The patch this antibody covers is strongly acidic, with one phenylalanine standing out among the aspartates and glutamates. It belongs to the YopX protein domain-containing protein from Mycobacteriaceae, and is built from strand, loop and helix segments.

Target: MMADSHLSMFVSNAWRERLGWDTMTSEQQETLAAYGLAMFRQGSDAARSSVRCDDIDKVKYEGRLVILEDGSRWEVDSFDVSTVDMWNADDKIAIIDGVMYNLTDADHADVSEED

Starting antibody, heavy then light variable domain: VH: QVQLQESGPGLVQPSQSLSITCTVSGFSLSKFDIHWVRQSPGKGLEWLGVIYIGGSTDYNAAFISRLSISKDNSKSQVFFKMNSLQTNDTAIYFCVRHVSTAKPPLYWGQGTLVTVSA VL: DVLMTQTPLSLPVSLGDQASISCRSSQTLLFNKNNNKLEWYLQKPGQSPKLLIYKASNRDSGVPDRFSGSGSGTDFTLKISRVEAADLGVYYCFQYRQYPLTFGGGTKLEIK

This is the structural model for those sequences.
């Protein structure tokens, strides 16, 4: 459940503290997470901001460029190139607000779309 | 728990080579890049170069002719070598783990003072 | 090279004052959307620099909310709403938009 919901289930450390997350039962945590997912889906239906999911086609130039299966090209931040160089074709990714999350490797990198 | 500790010679004569070893603990050099920075009264903080996870390097162009960075992942050590030191190379030298995955905190070593004096 | 110009060089304050430090880059530090590759560090005497603010405006874990960073592109500001003794030292801005990585010249925050 948790691995498949990463995009819809991000509860920041600041919010965990404000909510008292660690004092909740597992059922309370699941209920709040389900509510967050419902709100995300409603917002996604109404909003123009993109949340993109795809697989990696190839990584080029020692981690400086990621090409996704849809053909899109993503420049990688210079501090993240070593991490991205270790990523593989067919790794599953999600892009949220300029951050590419590798869902296969549990990593992420700052990216910028070319073109 | 993450630590970086520089070990250097302290005093170096002009024209000699500087060698500093950065020993790391609490993380693997196979997962993080290591940067080198120095701090001097005359020029403040200067970035010198980086060794990437895979062992390749990039150097500040001002130092590229005399700087070499290497590492041994199994020993958890990064090696910094700079040739042809002059008095204006007197500085505190730091090894630094910067975030290569966006969110891990930035860690600086304690620094090692290198004085270049005749 | 990206030149980082920091002002003032020295900033004398009384405890409890507000302090404001400026950093200007010779080229844009904006990578995407609101991702400015600009950090602020505090270095206390005898210590290594410690991260305060990353991506221009985000406080690092454990940094008090009296510290705030703002700005985008080429002009950036660090503000301290109520200076405490623990805040004294030298503040540096740092860019990591492109190599070589470069620092501002520093601003010494000091009493009086």
């Amino acid at each position: 459940m948790m691995a498949d919901s990463h995009l819809s289930m991000f509860v920041s450390n600041a919010w965990r503290e404000r909510l008292g997350w660690d004092t909740m039962t597992s059922e309370q945590q699941e209920t709040l997470a389900a509510y967050g997912l419902a709100m995300f889906r409603q917002g996604s239906d109404a909003a123009r901001s993109s949340v993109r999911c795809d697989d990696i086609d190839k990584v080029k130039y020692e981690g400086r460029l990621v090409i996704l299966e849809d053909g899109s090209r993503w420049e990688v931040d210079s501090f993240d190139v070593s991490t991205v160089d270790m990523w593989n074709a067919d790794d599953k990714i999600a892009i949220i607000d300029g951050v590419m999350y590798n869902l296969t490797d549990a990593d992420h990198a700052d990216v910028s779309e070319e073109d | 728990q993450v630590q970086l500790q520089e070990s250097g010679p302290g005093l170096v004569q002009p024209s000699q080579s500087l060698s500093i070893t950065c020993t790391v603990s609490g993380f693997s050099l196979s997962k993080f890049d290591i940067h080198w920075v120095r701090q001097s009264p005359g020029k403040g903080l200067e970035w010198l170069g980086v060794i990437y996870i895979g062992g390749s390097t990039d150097y500040n162009a001002a130092f590229i002719s005399r700087l070499s960075i290497s590492k041994d992942n199994s020993k958890s050590q990064v090696f910094f070598k700079m040739n042809s030191l002059q008095t204006n190379d007197t500085a505190i030298y730091f090894c630094v783990r910067h975030v290569s995955t966006a969110k891990p905190p930035l860690y600086w070593g304690q620094g090692t003072l290198v004085t270049v004096s005749a | 090279d990206v030149l980082m110009t920091q002002t003032p060089l020295s900033l004398p304050v009384s405890l409890g004052d507000q302090a404001s430090i400026s950093c200007r880059s010779s080229q844009t530090l904006l990578f995407n959307k609101n991702n400015n590759k600009l950090e602020w560090y505090l270095q206390k005497p005898g210590q290594s620099p410690k991260l305060l603010i990353y991506k221009a405006s985000n406080r690092d874990s454990g940094v008090p909310d009296r510290f705030s960073g703002s700005g985008s592109g080429t002009d950036f500001t660090l503000k301290i709403s109520r200076v405490e003794a623990a805040d004294l030292g030298v503040y540096y801005c740092f860019q990591y938009r492109q190599y070589p990585l470069t620092f501002g010249g520093g601003t010494k925050l000091e009493i009086k």

Residues are numbered sequentially along each chain, not by an antibody scheme. In the starting model, both chains pack around target F79. Heavy D58 pairs with target R64, the one basic residue in the patch, while light K33, K37 and K55 face target D77, D97 and D110. Light F31 lies across the strands around target E75 and V111.

The structures and binding effects described here are plausible, but they are computed predictions, not measurements. Each candidate is compared with the working design, and replaces it only if predicted to bind better.

## Candidate 1: heavy S56R

Problem: How would you characterise the predicted impact of the mutation S56R, in heavy CDR-H2, on the bound state?

Solution: The bound state is predicted to be stabilised, and the candidate becomes the working design. S56 makes no lasting contact with the target. R56 reaches target E62, forming a salt bridge and a hydrogen bond to its backbone. Target R64 is close by and carries the same charge as the new arginine, but the attraction to E62 probably outweighs that repulsion.

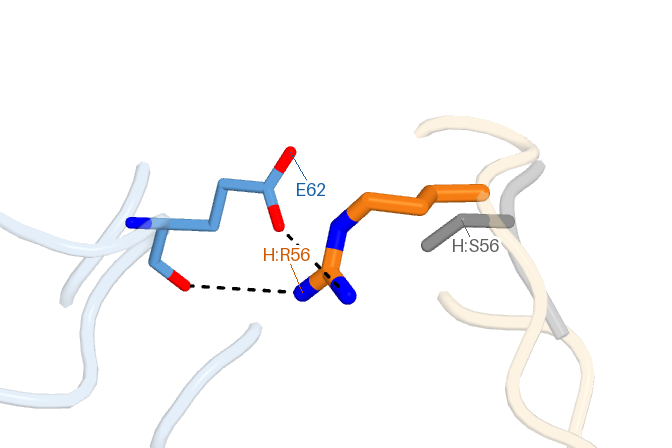
Heavy S56R beside target E62, with the old side chain in gray, the new one in orange and the target in blue. Here and below, any dashes link polar atoms that lie close in one sampled model; the text goes by what most predictions agree on, which may be fewer bonds.

## Candidate 2: heavy I53P

Problem: Rank heavy I53P, also in CDR-H2, against the working design: which is predicted to bind the target more strongly?

Solution: The working design is predicted to bind more strongly, so it stays. I53 rests its greasy side chain against target S82. The model cannot place P53 with confidence, so its contacts can't be read. A likely reason for the loss is that proline's rigid ring suits this loop poorly.

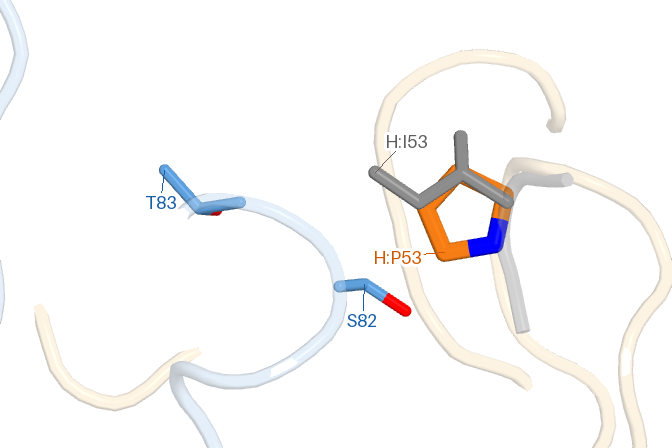
Heavy I53P near target S82 and T83, with the variant laid onto the earlier design's pose.

## Candidate 3: heavy T101R

Problem: If heavy T101R went into CDR-H3, would the complex be predicted to be more or less stable?

Solution: About equally stable, so the working design is kept. T101 touches target H108 and hydrogen-bonds to it, whereas R101 settles on nothing in the target. Heavy I53 gains packing against target M86. The contact with H108 may simply be worth little, since losing it changes the prediction so slightly.

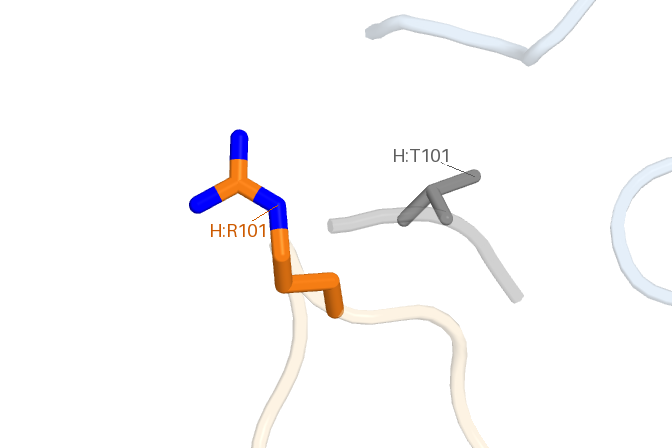
Heavy T101R, with the old binder laid onto the new pose and no target residue close enough to be drawn.

## Candidate 4: light K37N with light Y96L

Problem: How would you characterise the predicted impact of two light-chain mutations together, K37N in CDR-L1 and Y96L in CDR-L3, on the bound state?

Solution: The bound state is predicted to be destabilised, and the working design stands. K37 forms salt bridges with target D77 and D110. Y96 packs against target F79, and its backbone hydrogen-bonds to target S78. Neither replacement has a trustworthy position in the model. Losing an aromatic ring beside F79 could plausibly hurt, but the pair can't be split into separate effects.

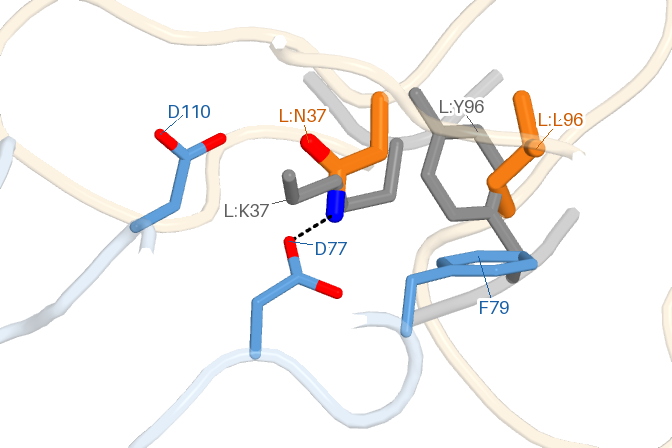
Light K37N and Y96L near target D77, F79 and D110.

## Candidate 5: heavy G54K with light L101F

Problem: Rank the pair heavy G54K (CDR-H2) and light L101F (CDR-L3) against the working design: which is predicted to bind more strongly?

Solution: The candidate is predicted to be stronger, and it becomes the working design. G54 has no side chain to offer, while K54 forms a salt bridge with target D85 and hydrogen-bonds to its backbone. L101 already packs on target F79, and F101 covers S78 as well. Some contacts are traded: heavy I53 now packs on target M86, but heavy Y52 leaves S82 and heavy R56 drops its hydrogen bond to E62. A new opposite-charge pair and a larger ring both look favorable, though their shares are unknown.

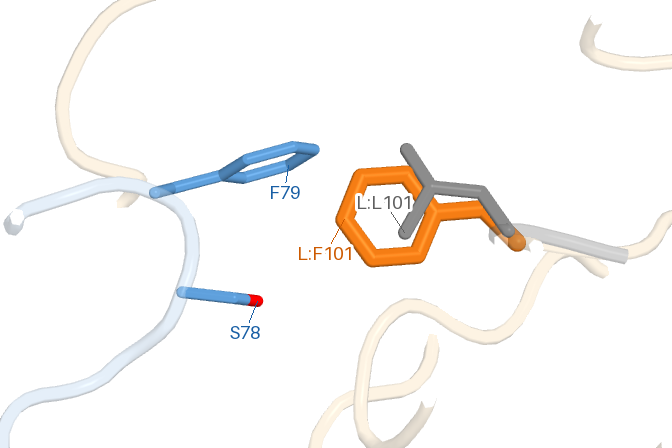
Light L101F against target S78 and F79.

## Candidate 6: heavy H98K with heavy P104S

Problem: If heavy H98K and P104S, both in CDR-H3, went into the binder, would the complex be predicted to be more or less stable?

Solution: More stable, and the candidate is carried forward. The local contacts hardly explain it. H98 packs on target F79, and so does K98. Neither P104 nor S104 holds on to the target. Elsewhere, light K33 gains a salt bridge with target D97, which may help, but the gain can't be assigned to either mutation.

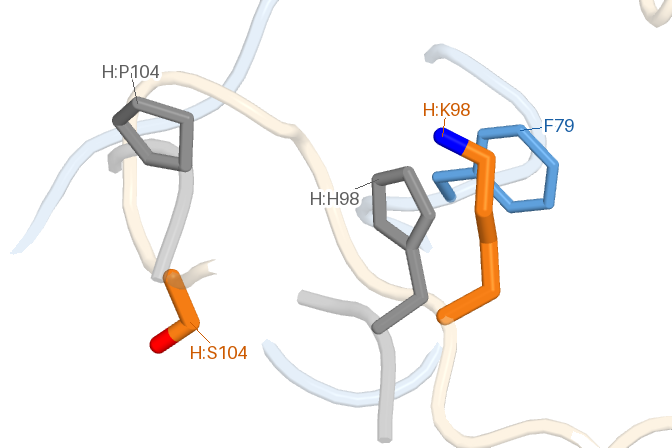
Heavy H98K and P104S, with target F79.

## Candidate 7: heavy D33N with heavy K54R

Problem: How would you characterise the predicted impact of heavy D33N (CDR-H1) and K54R (CDR-H2) on the bound state?

Solution: The bound state is predicted to be strongly destabilised, so the working design remains. D33 hydrogen-bonds to target S82, and K54 holds target D85 by charge and by a hydrogen bond to its backbone. Neither N33 nor R54 is placed reliably. K54R keeps the positive charge, so charge at that position can't by itself account for the drop. D33N does remove a charge, but the two changes were never separated.

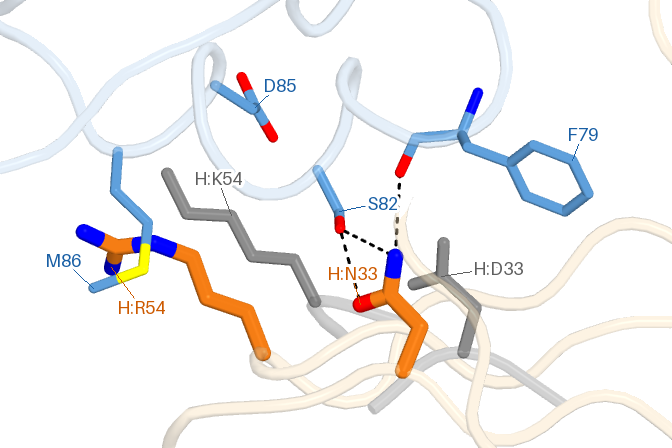
Heavy D33N and K54R near target F79, S82, D85 and M86.

## Candidate 8: light F31H

Problem: Rank light F31H, in CDR-L1, against the working design: which is predicted to bind the target more strongly?

Solution: The working design, by a wide margin, so it stays. F31 spreads over target E75, V76, D77, D110, V111 and S112, and its backbone hydrogen-bonds to S112. H31 keeps that backbone bond and adds a hydrogen bond to E75, but covers only E75, V111 and S112. Contacts to target S82, G98 and D97 from other binder residues also disappear. Histidine is smaller and more polar, and probably can't replace the phenylalanine's broad greasy cover.

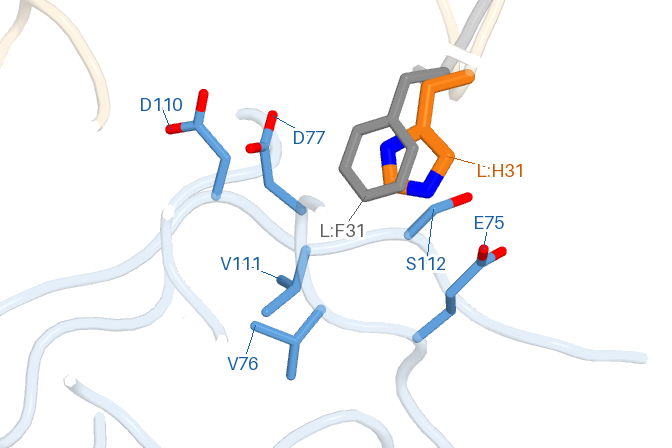
Light F31H over target E75, V76, D77, D110, V111 and S112.

## Candidate 9: light K37S

Problem: If light K37S went into CDR-L1, would the complex be predicted to be more or less stable?

Solution: More stable, and the candidate becomes the working design. The contacts don't explain why. K37 has salt bridges with target D77 and D110, while S37 only grazes D77. Light K33 also loses its salt bridge with D97, and light N35 its hydrogen bond to D110. The one gain is a backbone-to-backbone hydrogen bond between heavy S100 and target F79. Evidently a salt bridge in a model doesn't guarantee a better prediction.

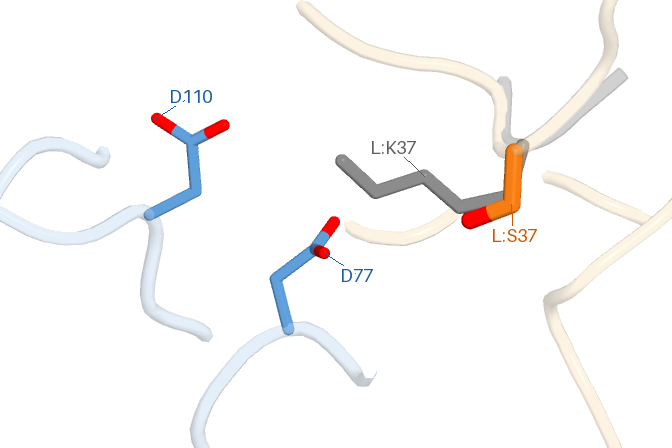
Light K37S near target D77 and D110.

## Candidate 10: heavy S100Y with light F101L

Problem: How would you characterise the predicted impact of heavy S100Y (CDR-H3) and light F101L (CDR-L3) on the bound state?

Solution: The bound state is predicted to be strongly destabilised, and the working design is kept. S100 joins target F79 backbone to backbone. Y100 packs on F79 and S82 instead, and L101 loses the contact F101 had with S78. Heavy H35 comes away from F79, heavy I53 loses its backbone bond to S82, and heavy K103 no longer packs on H108. The bulky tyrosine may be crowding its neighbours, though F101L could share the blame.

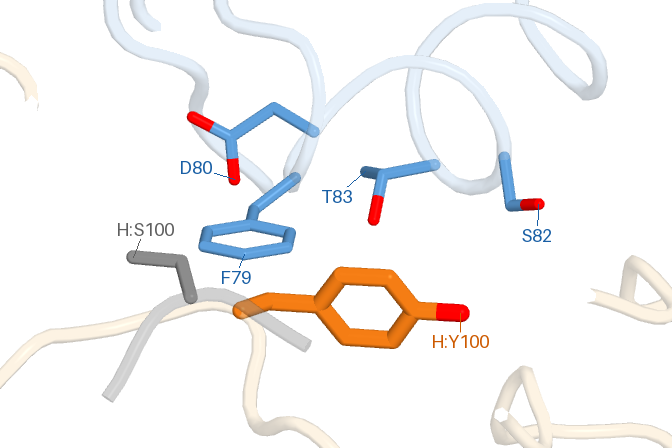
Heavy S100Y near target F79, D80, S82 and T83.

## Candidate 11: heavy S100Y with light R97K

Problem: Rank heavy S100Y combined with light R97K (CDR-L3) against the working design: which is predicted to bind more strongly?

Solution: The working design, again by a wide margin, so nothing changes. Y100 now packs on target M86 and hydrogen-bonds to D107, while its backbone bonds to T83. The link between S100 and F79 is gone, as is heavy K103's packing on H108. R97 has a salt bridge with target E75, but K97 merely brushes S78. Tyrosine's size is again a plausible problem, but the lost salt bridge is another.

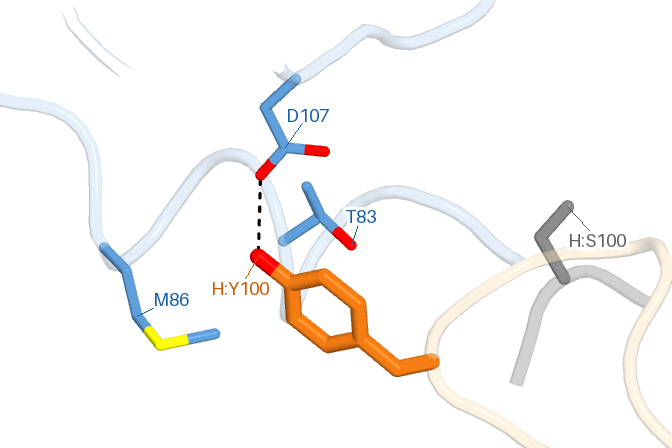
Heavy S100Y near target T83, M86 and D107, with the old binder laid onto the new pose.

## Candidate 12: heavy T101R

Problem: If heavy T101R went into the present working design, would the complex be predicted to be more or less stable?

Solution: About equally stable, so the working design is unchanged. In this background neither T101 nor R101 has a lasting contact with the target. With nothing lost or gained there, a flat result is unsurprising.

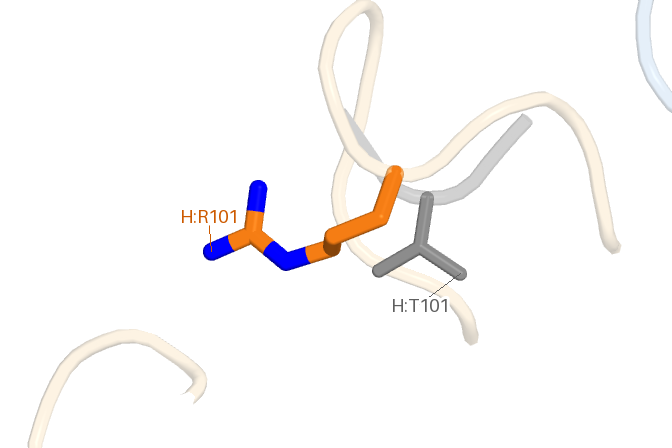
Heavy T101R, with no target residue close enough to be drawn.

## Candidate 13: light F31R with light F101M

Problem: How would you characterise the predicted impact of light F31R (CDR-L1) and F101M (CDR-L3) on the bound state?

Solution: The bound state is predicted to be strongly destabilised, and the working design holds. R31 gains a salt bridge with target D77 and a hydrogen bond to S112, but no longer packs on E75, V76 or D110. M101 still packs on F79 but leaves S78. Light Y96 picks up D77. Both mutations remove an aromatic ring, and the added charge apparently doesn't make up for that.

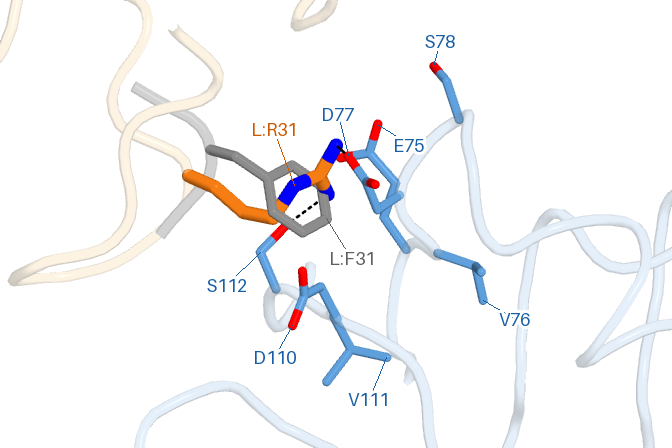
Light F31R near target E75, V76, D77, S78, D110, V111 and S112.

## Candidate 14: light N32T with light N34H

Problem: Rank light N32T and N34H, both in CDR-L1, against the working design: which is predicted to bind more strongly?

Solution: Neither; they look equivalent, and the working design stays. N32 hydrogen-bonds to the backbone of target V111 and packs on S112; T32 keeps only the packing. N34 hydrogen-bonds to the backbone of target D97, and H34 finds no lasting partner. These two bonds may add little, or the two changes may offset each other.

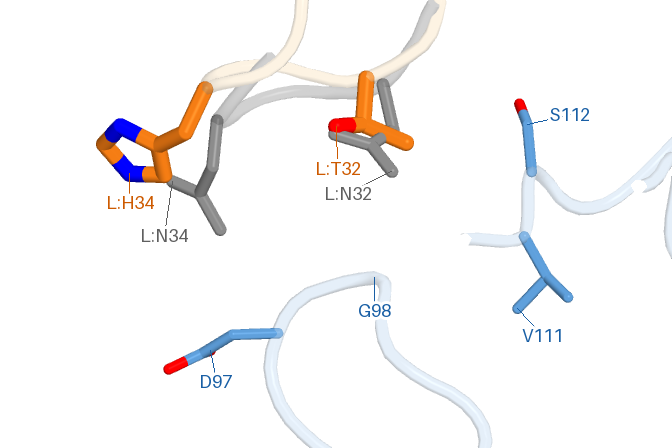
Light N32T and N34H near target D97, G98, V111 and S112.

## The best design

The best design overall is candidate 9, predicted to bind far more strongly than the start. It carries heavy G54K, S56R, H98K and P104S, and light K37S and L101F. Its modelled interface deserves moderate confidence.

Final antibody, heavy then light variable domain: VH: QVQLQESGPGLVQPSQSLSITCTVSGFSLSKFDIHWVRQSPGKGLEWLGVIYIKGRTDYNAAFISRLSISKDNSKSQVFFKMNSLQTNDTAIYFCVRKVSTAKSPLYWGQGTLVTVSA VL: DVLMTQTPLSLPVSLGDQASISCRSSQTLLFNKNNNSLEWYLQKPGQSPKLLIYKASNRDSGVPDRFSGSGSGTDFTLKISRVEAADLGVYYCFQYRQYPFTFGGGTKLEIK

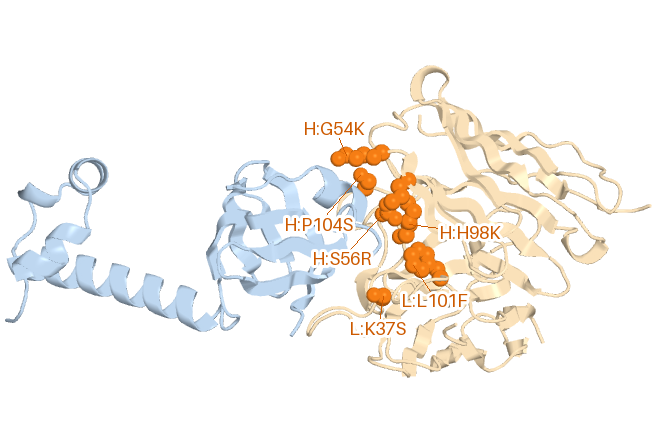
The final complex, with the target in pale blue, the binder in pale orange and the side chains changed from the start as orange spheres.

## What this target wants from a binder

The predictions favor positive charge on CDR-H2, aimed at the target's acidic residues. Heavy R56 facing E62 has the clearest support, because it was tested alone. Heavy K54 facing D85 arrived in a successful pair, and the arginine version failed only alongside D33N, so lysine's advantage there is unproven. Heavy D58 supplies the opposite charge for target R64, but was never varied.

Light position 31 favors a large, greasy aromatic. Histidine alone is predicted to be much worse, and arginine did just as badly in a pair. Around target F79, aromatic side chains at light 94, 96 and 101 form the modelled contact. Changes away from the aromatics at 96 and 101 appeared only in losing pairs, so the support is suggestive. Heavy K98 packs there too.

Avoid proline at heavy 53. Be wary of tyrosine at heavy 100, which was in two heavily losing pairs, and keep heavy D33 and light R97 unless they are tested singly. Lysine at light 37 isn't needed despite its acidic neighbours: serine is predicted to do better. Heavy 101 appears tolerant, and light 32 and 34 may be as well.